# Shaping a minibinder for ribosome-binding factor A

A tyrosine on a beta strand is the landmark of this site on ribosome-binding factor A, a bacterial protein that helps the small ribosomal subunit mature. Helices near both ends of the target chain also line the site.

Target sequence: MKVKRSLRIAELLKRDISGIIATRVRDSLVKSVLITYVKVSDDLKHARIYYRTLQHENELADIDMALVKVTNFLRLELGKMTNLRYVPELKFFYDNVFDEANRIDSLLEKLKEED

Starting binder, 83 residues: SERERIFNELLKTLARLTMILIINGGGDEEAAEKAKRIIEELKERLDNPLVDRLSELLEEYESGNASDELKQEIFDVADEIEQ

Binder helices 1 and 2 lie along the target's C-terminal helix. Helix 1 also reaches the landmark, target Y37, while helix 4 meets target K39 and the N-terminal region.

All structures and effects on binding here are computed predictions, not measurements. Each variant mutates the baseline, meaning the best binder so far.

## 1. L10->A

Problem: Is predicted binding diminished in the L10->A variant?

Solution: No, it is enhanced, and this becomes the baseline. On helix 1, leucine rests against target L107, whereas alanine meets target I104. Binder F7 gains contact with target L108, and binder E9 and E41 form salt bridges with target R103 and K112. The smaller side chain may let the helices settle together more comfortably.

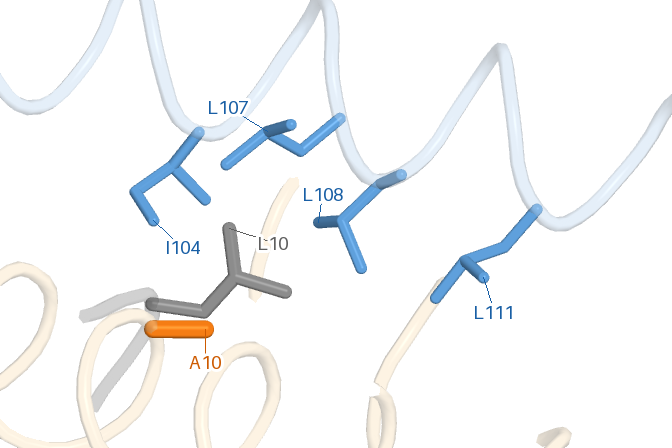
L10->A, with the old side chain gray, the new one orange, and target I104, L107, L108 and L111 blue. Throughout, dashed lines are the polar contacts of just the one model drawn; only those that persist from model to model count as bonds in the text.

## 2. R16->I + I23->F

Problem: Would swapping the baseline for R16->I + I23->F improve our hit?

Solution: Yes, a predicted improvement, and both helix 1 mutations carry forward. Binder I23 touches target K14 and Y37; phenylalanine keeps both and adds target L7, A10, E11 and V38, apparently filling space between helix and strand. Binder position 16 trades a salt bridge with target E100 for packing against target Y37. This variant alone cannot divide the credit.

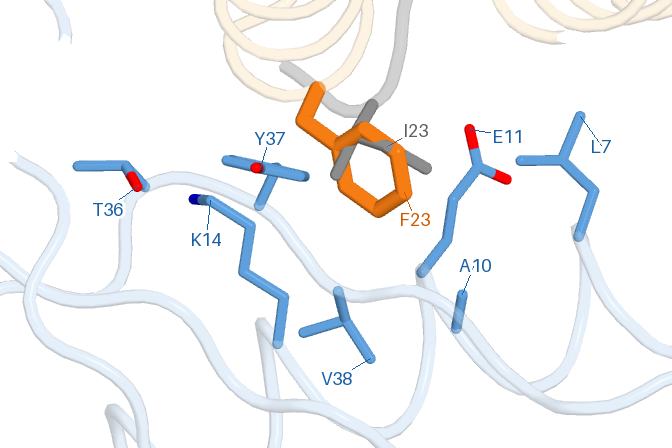
I23->F among target L7, A10, E11, K14, Y37 and V38.

## 3. I6->M + E41->Q

Problem: Is modelled binding preserved, improved, or reduced following I6->M + E41->Q?

Solution: Reduced, so the baseline stays. Methionine on helix 1 touches target L107 and L111, as isoleucine does. On helix 2, glutamine replaces a like-charge approach to target E109 with a hydrogen bond, but gives up the salt bridge to target K112. Either that loss or methionine's flexibility could be the cost.

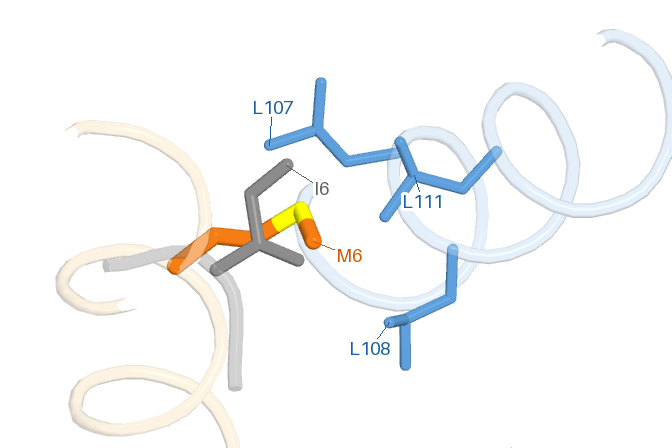
I6->M beside target L107, L108 and L111.

## 4. F23->Y

Problem: Does F23->Y diminish predicted binding?

Solution: Yes, greatly, and binder F23 stays. Tyrosine still meets target A10, E11, K14 and Y37, but loses target L7 and V38. Its only addition is a hydroxyl, which probably fits poorly in this space and shifts the ring away from those nonpolar partners.

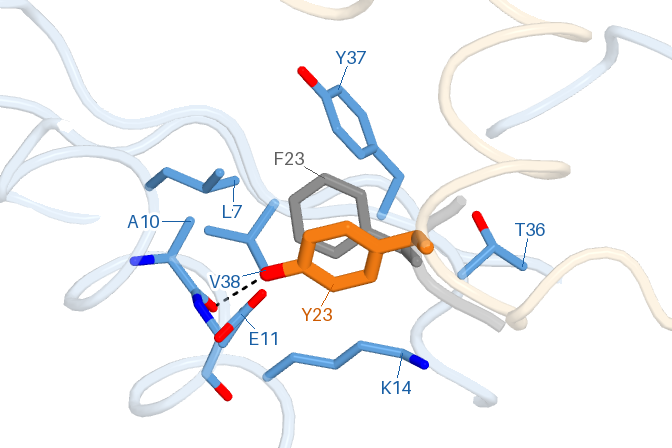
F23->Y among target L7, A10, E11, K14, Y37 and V38.

## 5. I38->S

Problem: Would the I38->S variant make a better hit than the baseline?

Solution: No, it is a large predicted setback and is dropped. Binder I38, on helix 2, only grazes target I104 and D105. The serine variant cannot be placed reliably on the target, so it offers no contacts to compare. Isoleucine may support the binder's own helix packing in a way that a small polar residue cannot.

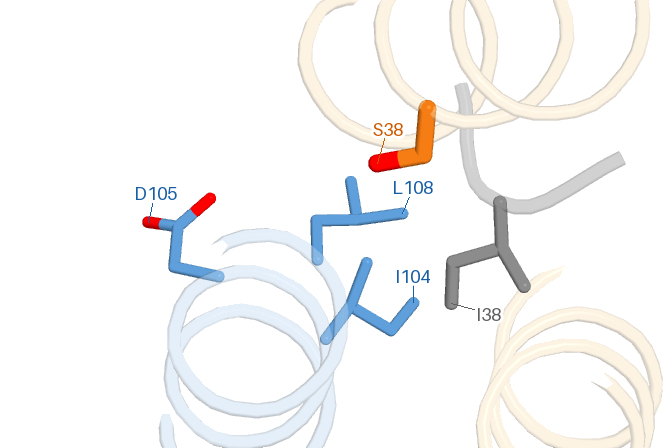
I38->S near target I104, D105 and L108.

## 6. L17->Q + E44->Y

Problem: After L17->Q + E44->Y, is computed binding preserved, improved, or reduced?

Solution: Sharply reduced, and neither mutation is kept. Leucine on helix 1 lies against target V97 and F98, while glutamine merely brushes target V97 and A101. Position 44, on helix 2, goes from a marginal touch on target K112 to no consistent contact. Putting an amide on a hydrophobic patch seems the likelier cause, though it is not tested separately.

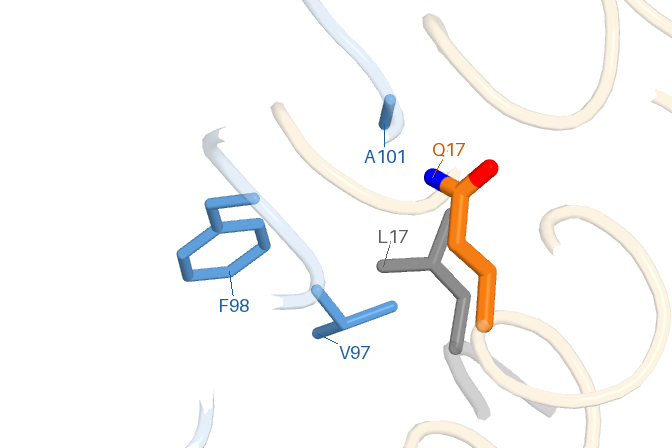
L17->Q beside target V97, F98 and A101.

## 7. I16->R

Problem: Is binding expected to diminish in the I16->R variant?

Solution: No, predicted binding is enhanced, giving a new baseline. The restored arginine leaves target Y37, keeps target V97 and hydrogen-bonds to target N96. Binder N24 also regains a hydrogen bond to the backbone of target T36. Arginine seems to suit this spot by offering both a nonpolar stem and a polar tip. The result points to binder F23 as the source of variant 2's gain.

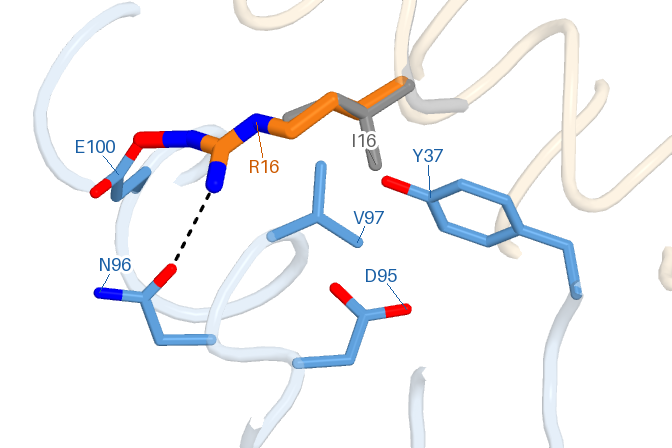
I16->R among target Y37, D95, N96, V97 and E100.

## 8. T13->I

Problem: Would trading the baseline for T13->I improve our hit?

Solution: No, it is predicted to be a lateral change, and the baseline stands. Threonine on helix 1 touches target A101, and isoleucine extends to target E100 and I104 too. However, binder K34 loses its contact with target A101, which may offset the added packing.

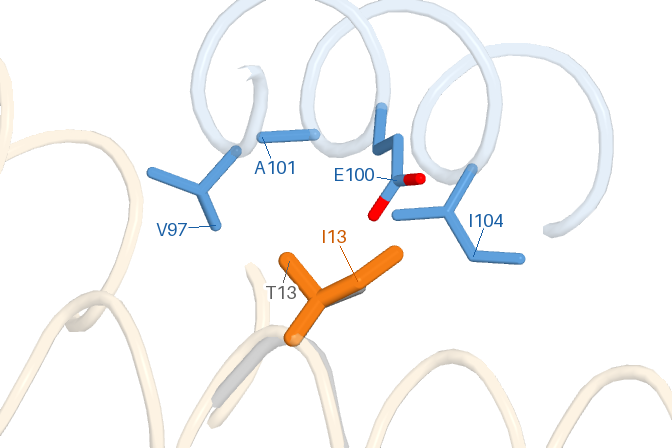
T13->I beside target V97, E100, A101 and I104.

## 9. E30->L

Problem: Does E30->L preserve, improve, or reduce predicted binding?

Solution: It preserves it, and the baseline is unchanged. Glutamate and leucine at this helix 2 position both lean on target F98. Glutamate's carbon stem may already supply what contact is useful, leaving little for a greasier residue to add.

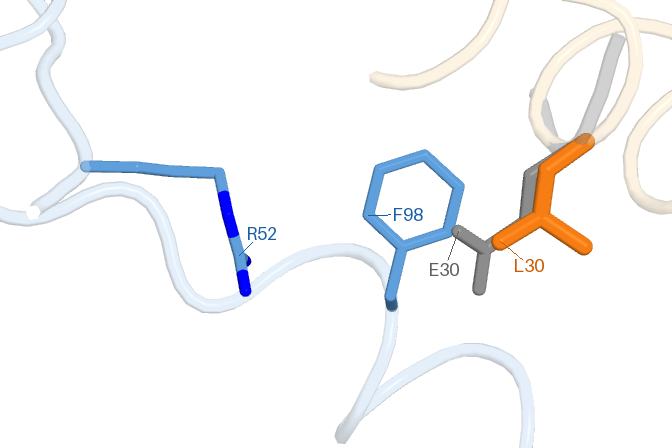
E30->L near target R52 and F98.

## 10. T13->I + M19->Y

Problem: Is modelled binding diminished in the T13->I + M19->Y variant?

Solution: No, it is enhanced, and both mutations join the baseline. Binder I13 again reaches target E100, A101 and I104. Further along helix 1, tyrosine keeps methionine's packing against target Y37 and K39 and adds a hydrogen bond to that lysine. Since T13->I alone is neutral, the tyrosine appears to make the difference, possibly with the isoleucine's help.

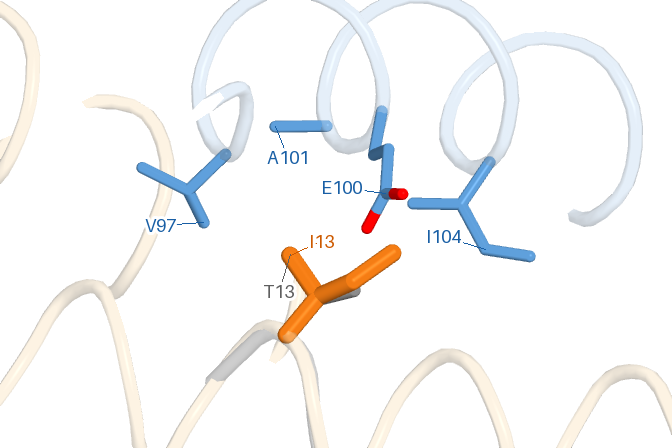
T13->I with target V97, E100, A101 and I104.

## 11. N8->E + A35->V

Problem: Would our hit improve if N8->E + A35->V replaced the baseline?

Solution: No, the prediction is a setback, so both are discarded. Neither position 8 on helix 1 nor position 35 on helix 2 consistently touches the target, before or after. Elsewhere, target K39 loses its hydrogen bond with binder Y19 and its packing with binder F75. The effect may be indirect, but the contacts do not show how it arises.

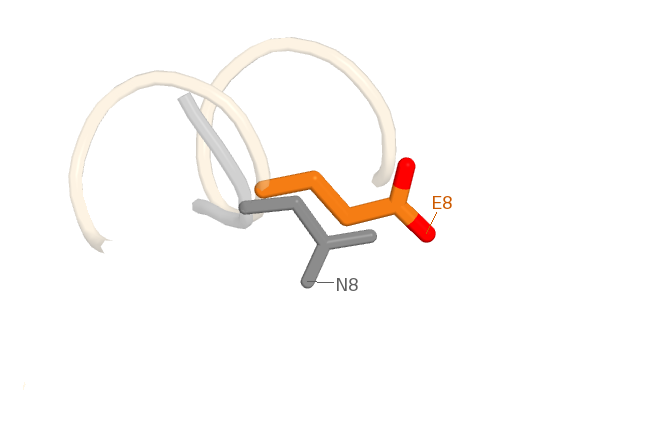
N8->E, with no target residue near enough to draw.

## 12. E30->K

Problem: Is predicted binding preserved, improved, or reduced following E30->K?

Solution: Preserved, and binder E30 remains. Lysine also rests on target F98. Binder K34 gains a salt bridge to target D105, while binder I20 loses target F98. Acidic, nonpolar and basic side chains fare alike at position 30, suggesting that charge matters little there.

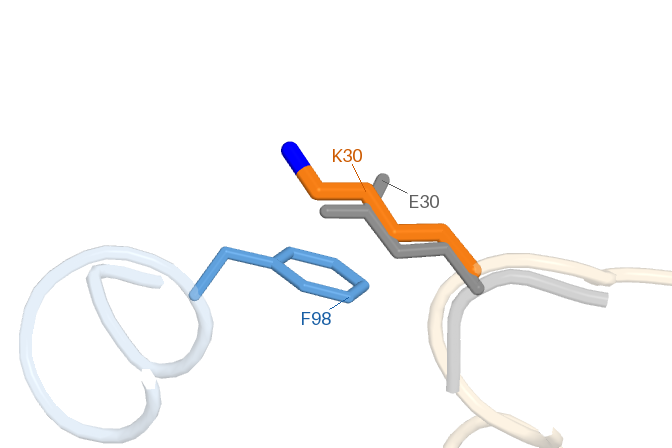
E30->K beside target F98.

## 13. Q72->N

Problem: Does computed binding diminish with Q72->N?

Solution: Yes, it diminishes, so glutamine stays. From helix 4, binder Q72 lies against target M1, V3, K4 and L7 and hydrogen-bonds to the backbone of target K4. Asparagine bonds to the backbone at target K2 and K4, but packs only against target V3. The extra hydrogen bond apparently cannot repay the packing lost by shortening the side chain.

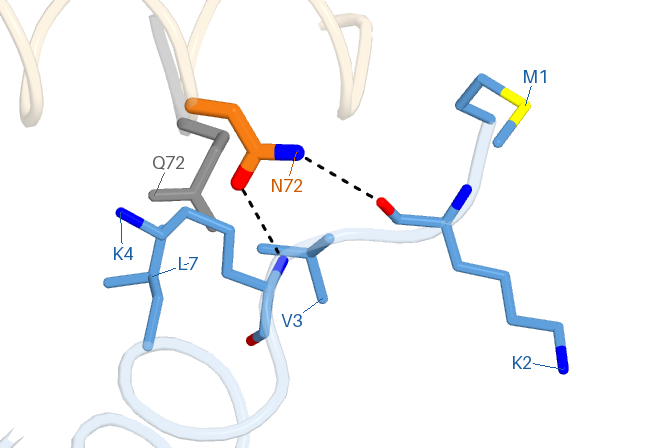
Q72->N among target M1, K2, V3, K4 and L7.

## 14. Y19->H

Problem: Would swapping in the Y19->H variant improve our hit?

Solution: No, it is a major predicted setback, and binder Y19 is retained. Histidine still touches target Y37 but loses both packing and hydrogen bonding with target K39. Methionine and tyrosine both reach that lysine, so the smaller, more polar ring probably fails to span the two strand residues.

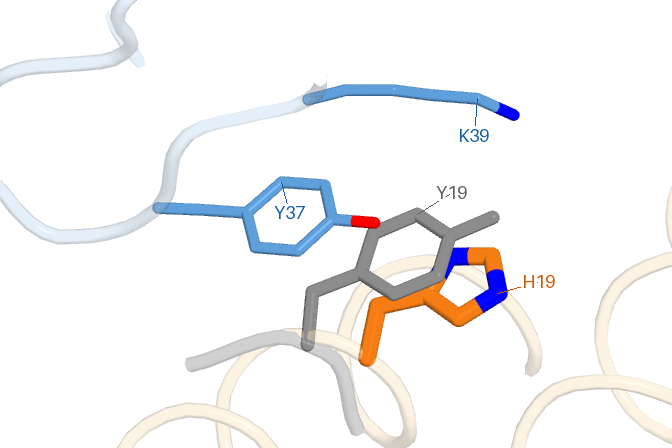
Y19->H beside target Y37 and K39.

## 15. R45->E + E69->M

Problem: With R45->E + E69->M, is modelled binding preserved, improved, or reduced?

Solution: Preserved, and neither mutation is adopted. On helix 2, arginine touches target K112 and pairs with target D115, whereas glutamate puts a like charge near that aspartate. Meanwhile, binder E44 gains a salt bridge to target K112, and position 69 on helix 4 exchanges target V3 for target M1 and K2. Gains and losses may cancel, or both positions may matter little.

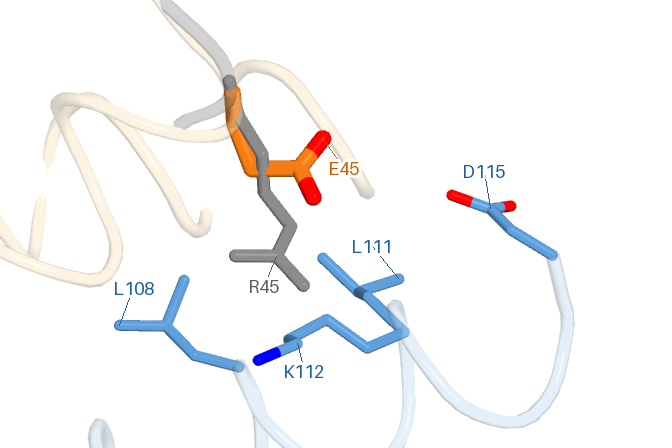
R45->E near target L108, L111, K112 and D115.

## 16. E9->I + F75->Q

Problem: Is predicted binding diminished in the E9->I + F75->Q variant?

Solution: Yes, diminished, and the baseline holds. Isoleucine on helix 1 keeps contact with target I104 but cannot form glutamate's salt bridge to target R103. On helix 4, phenylalanine lies against target L7 and K39, while glutamine scarcely reaches the leucine. Either loss could explain the result.

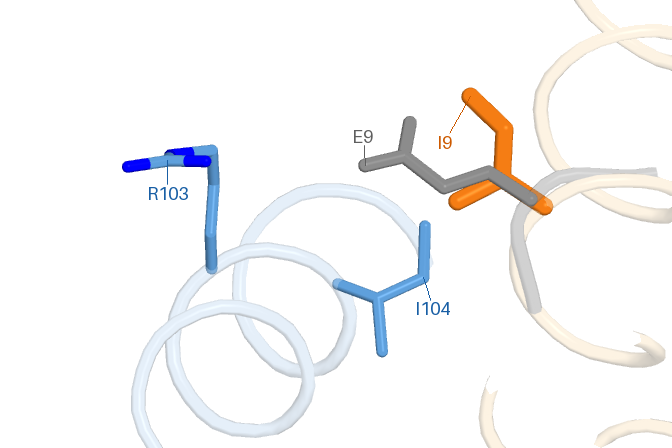
E9->I beside target R103 and I104.

## What the target wants

The best design overall is variant 10, which carries L10->A + T13->I + M19->Y + I23->F relative to the start. It is predicted to bind far better than the starting binder, and its interface is modelled with confidence.

Final sequence: SERERIFNEALKILARLTYILIFNGGGDEEAAEKAKRIIEELKERLDNPLVDRLSELLEEYESGNASDELKQEIFDVADEIEQ

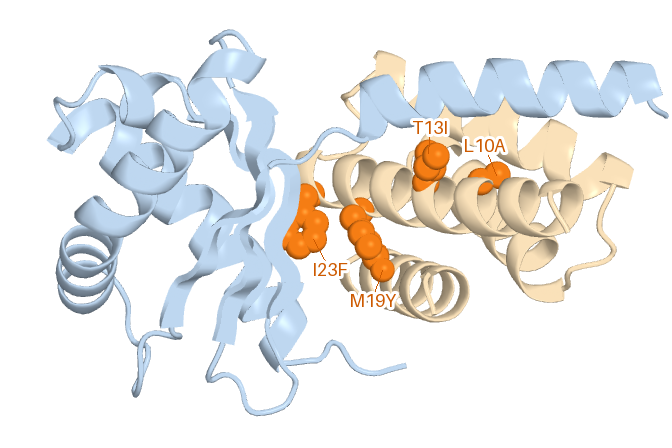
The final complex, with the target pale blue, the binder pale orange, and side chains that differ from the start as orange spheres.

Around target Y37, the predictions favor two different aromatic residues on the binder. Position 23 does best with phenylalanine, a nonpolar ring between the target's helix and strand. Position 19 does best with tyrosine, which spans target Y37 and K39 and can hydrogen-bond.

Along the target's C-terminal helix, they favor a small alanine at binder position 10 and arginine at 16, where the target's loop offers polar partners. They also favor keeping hydrophobic binder I38 and probably L17. Binder position 13 accepts threonine or isoleucine, and position 30 tolerates varied chemistry.

At the target's N-terminus, they favor the reach of binder Q72. Paired mutations suggest, less firmly, keeping binder F75 and the salt bridges from binder E9 and E41 to target R103 and K112.

The predictions argue against tyrosine at binder position 23, histidine at 19, serine at 38 and asparagine at 72, and they suggest caution before replacing any hydrophobic interface residue with a polar one.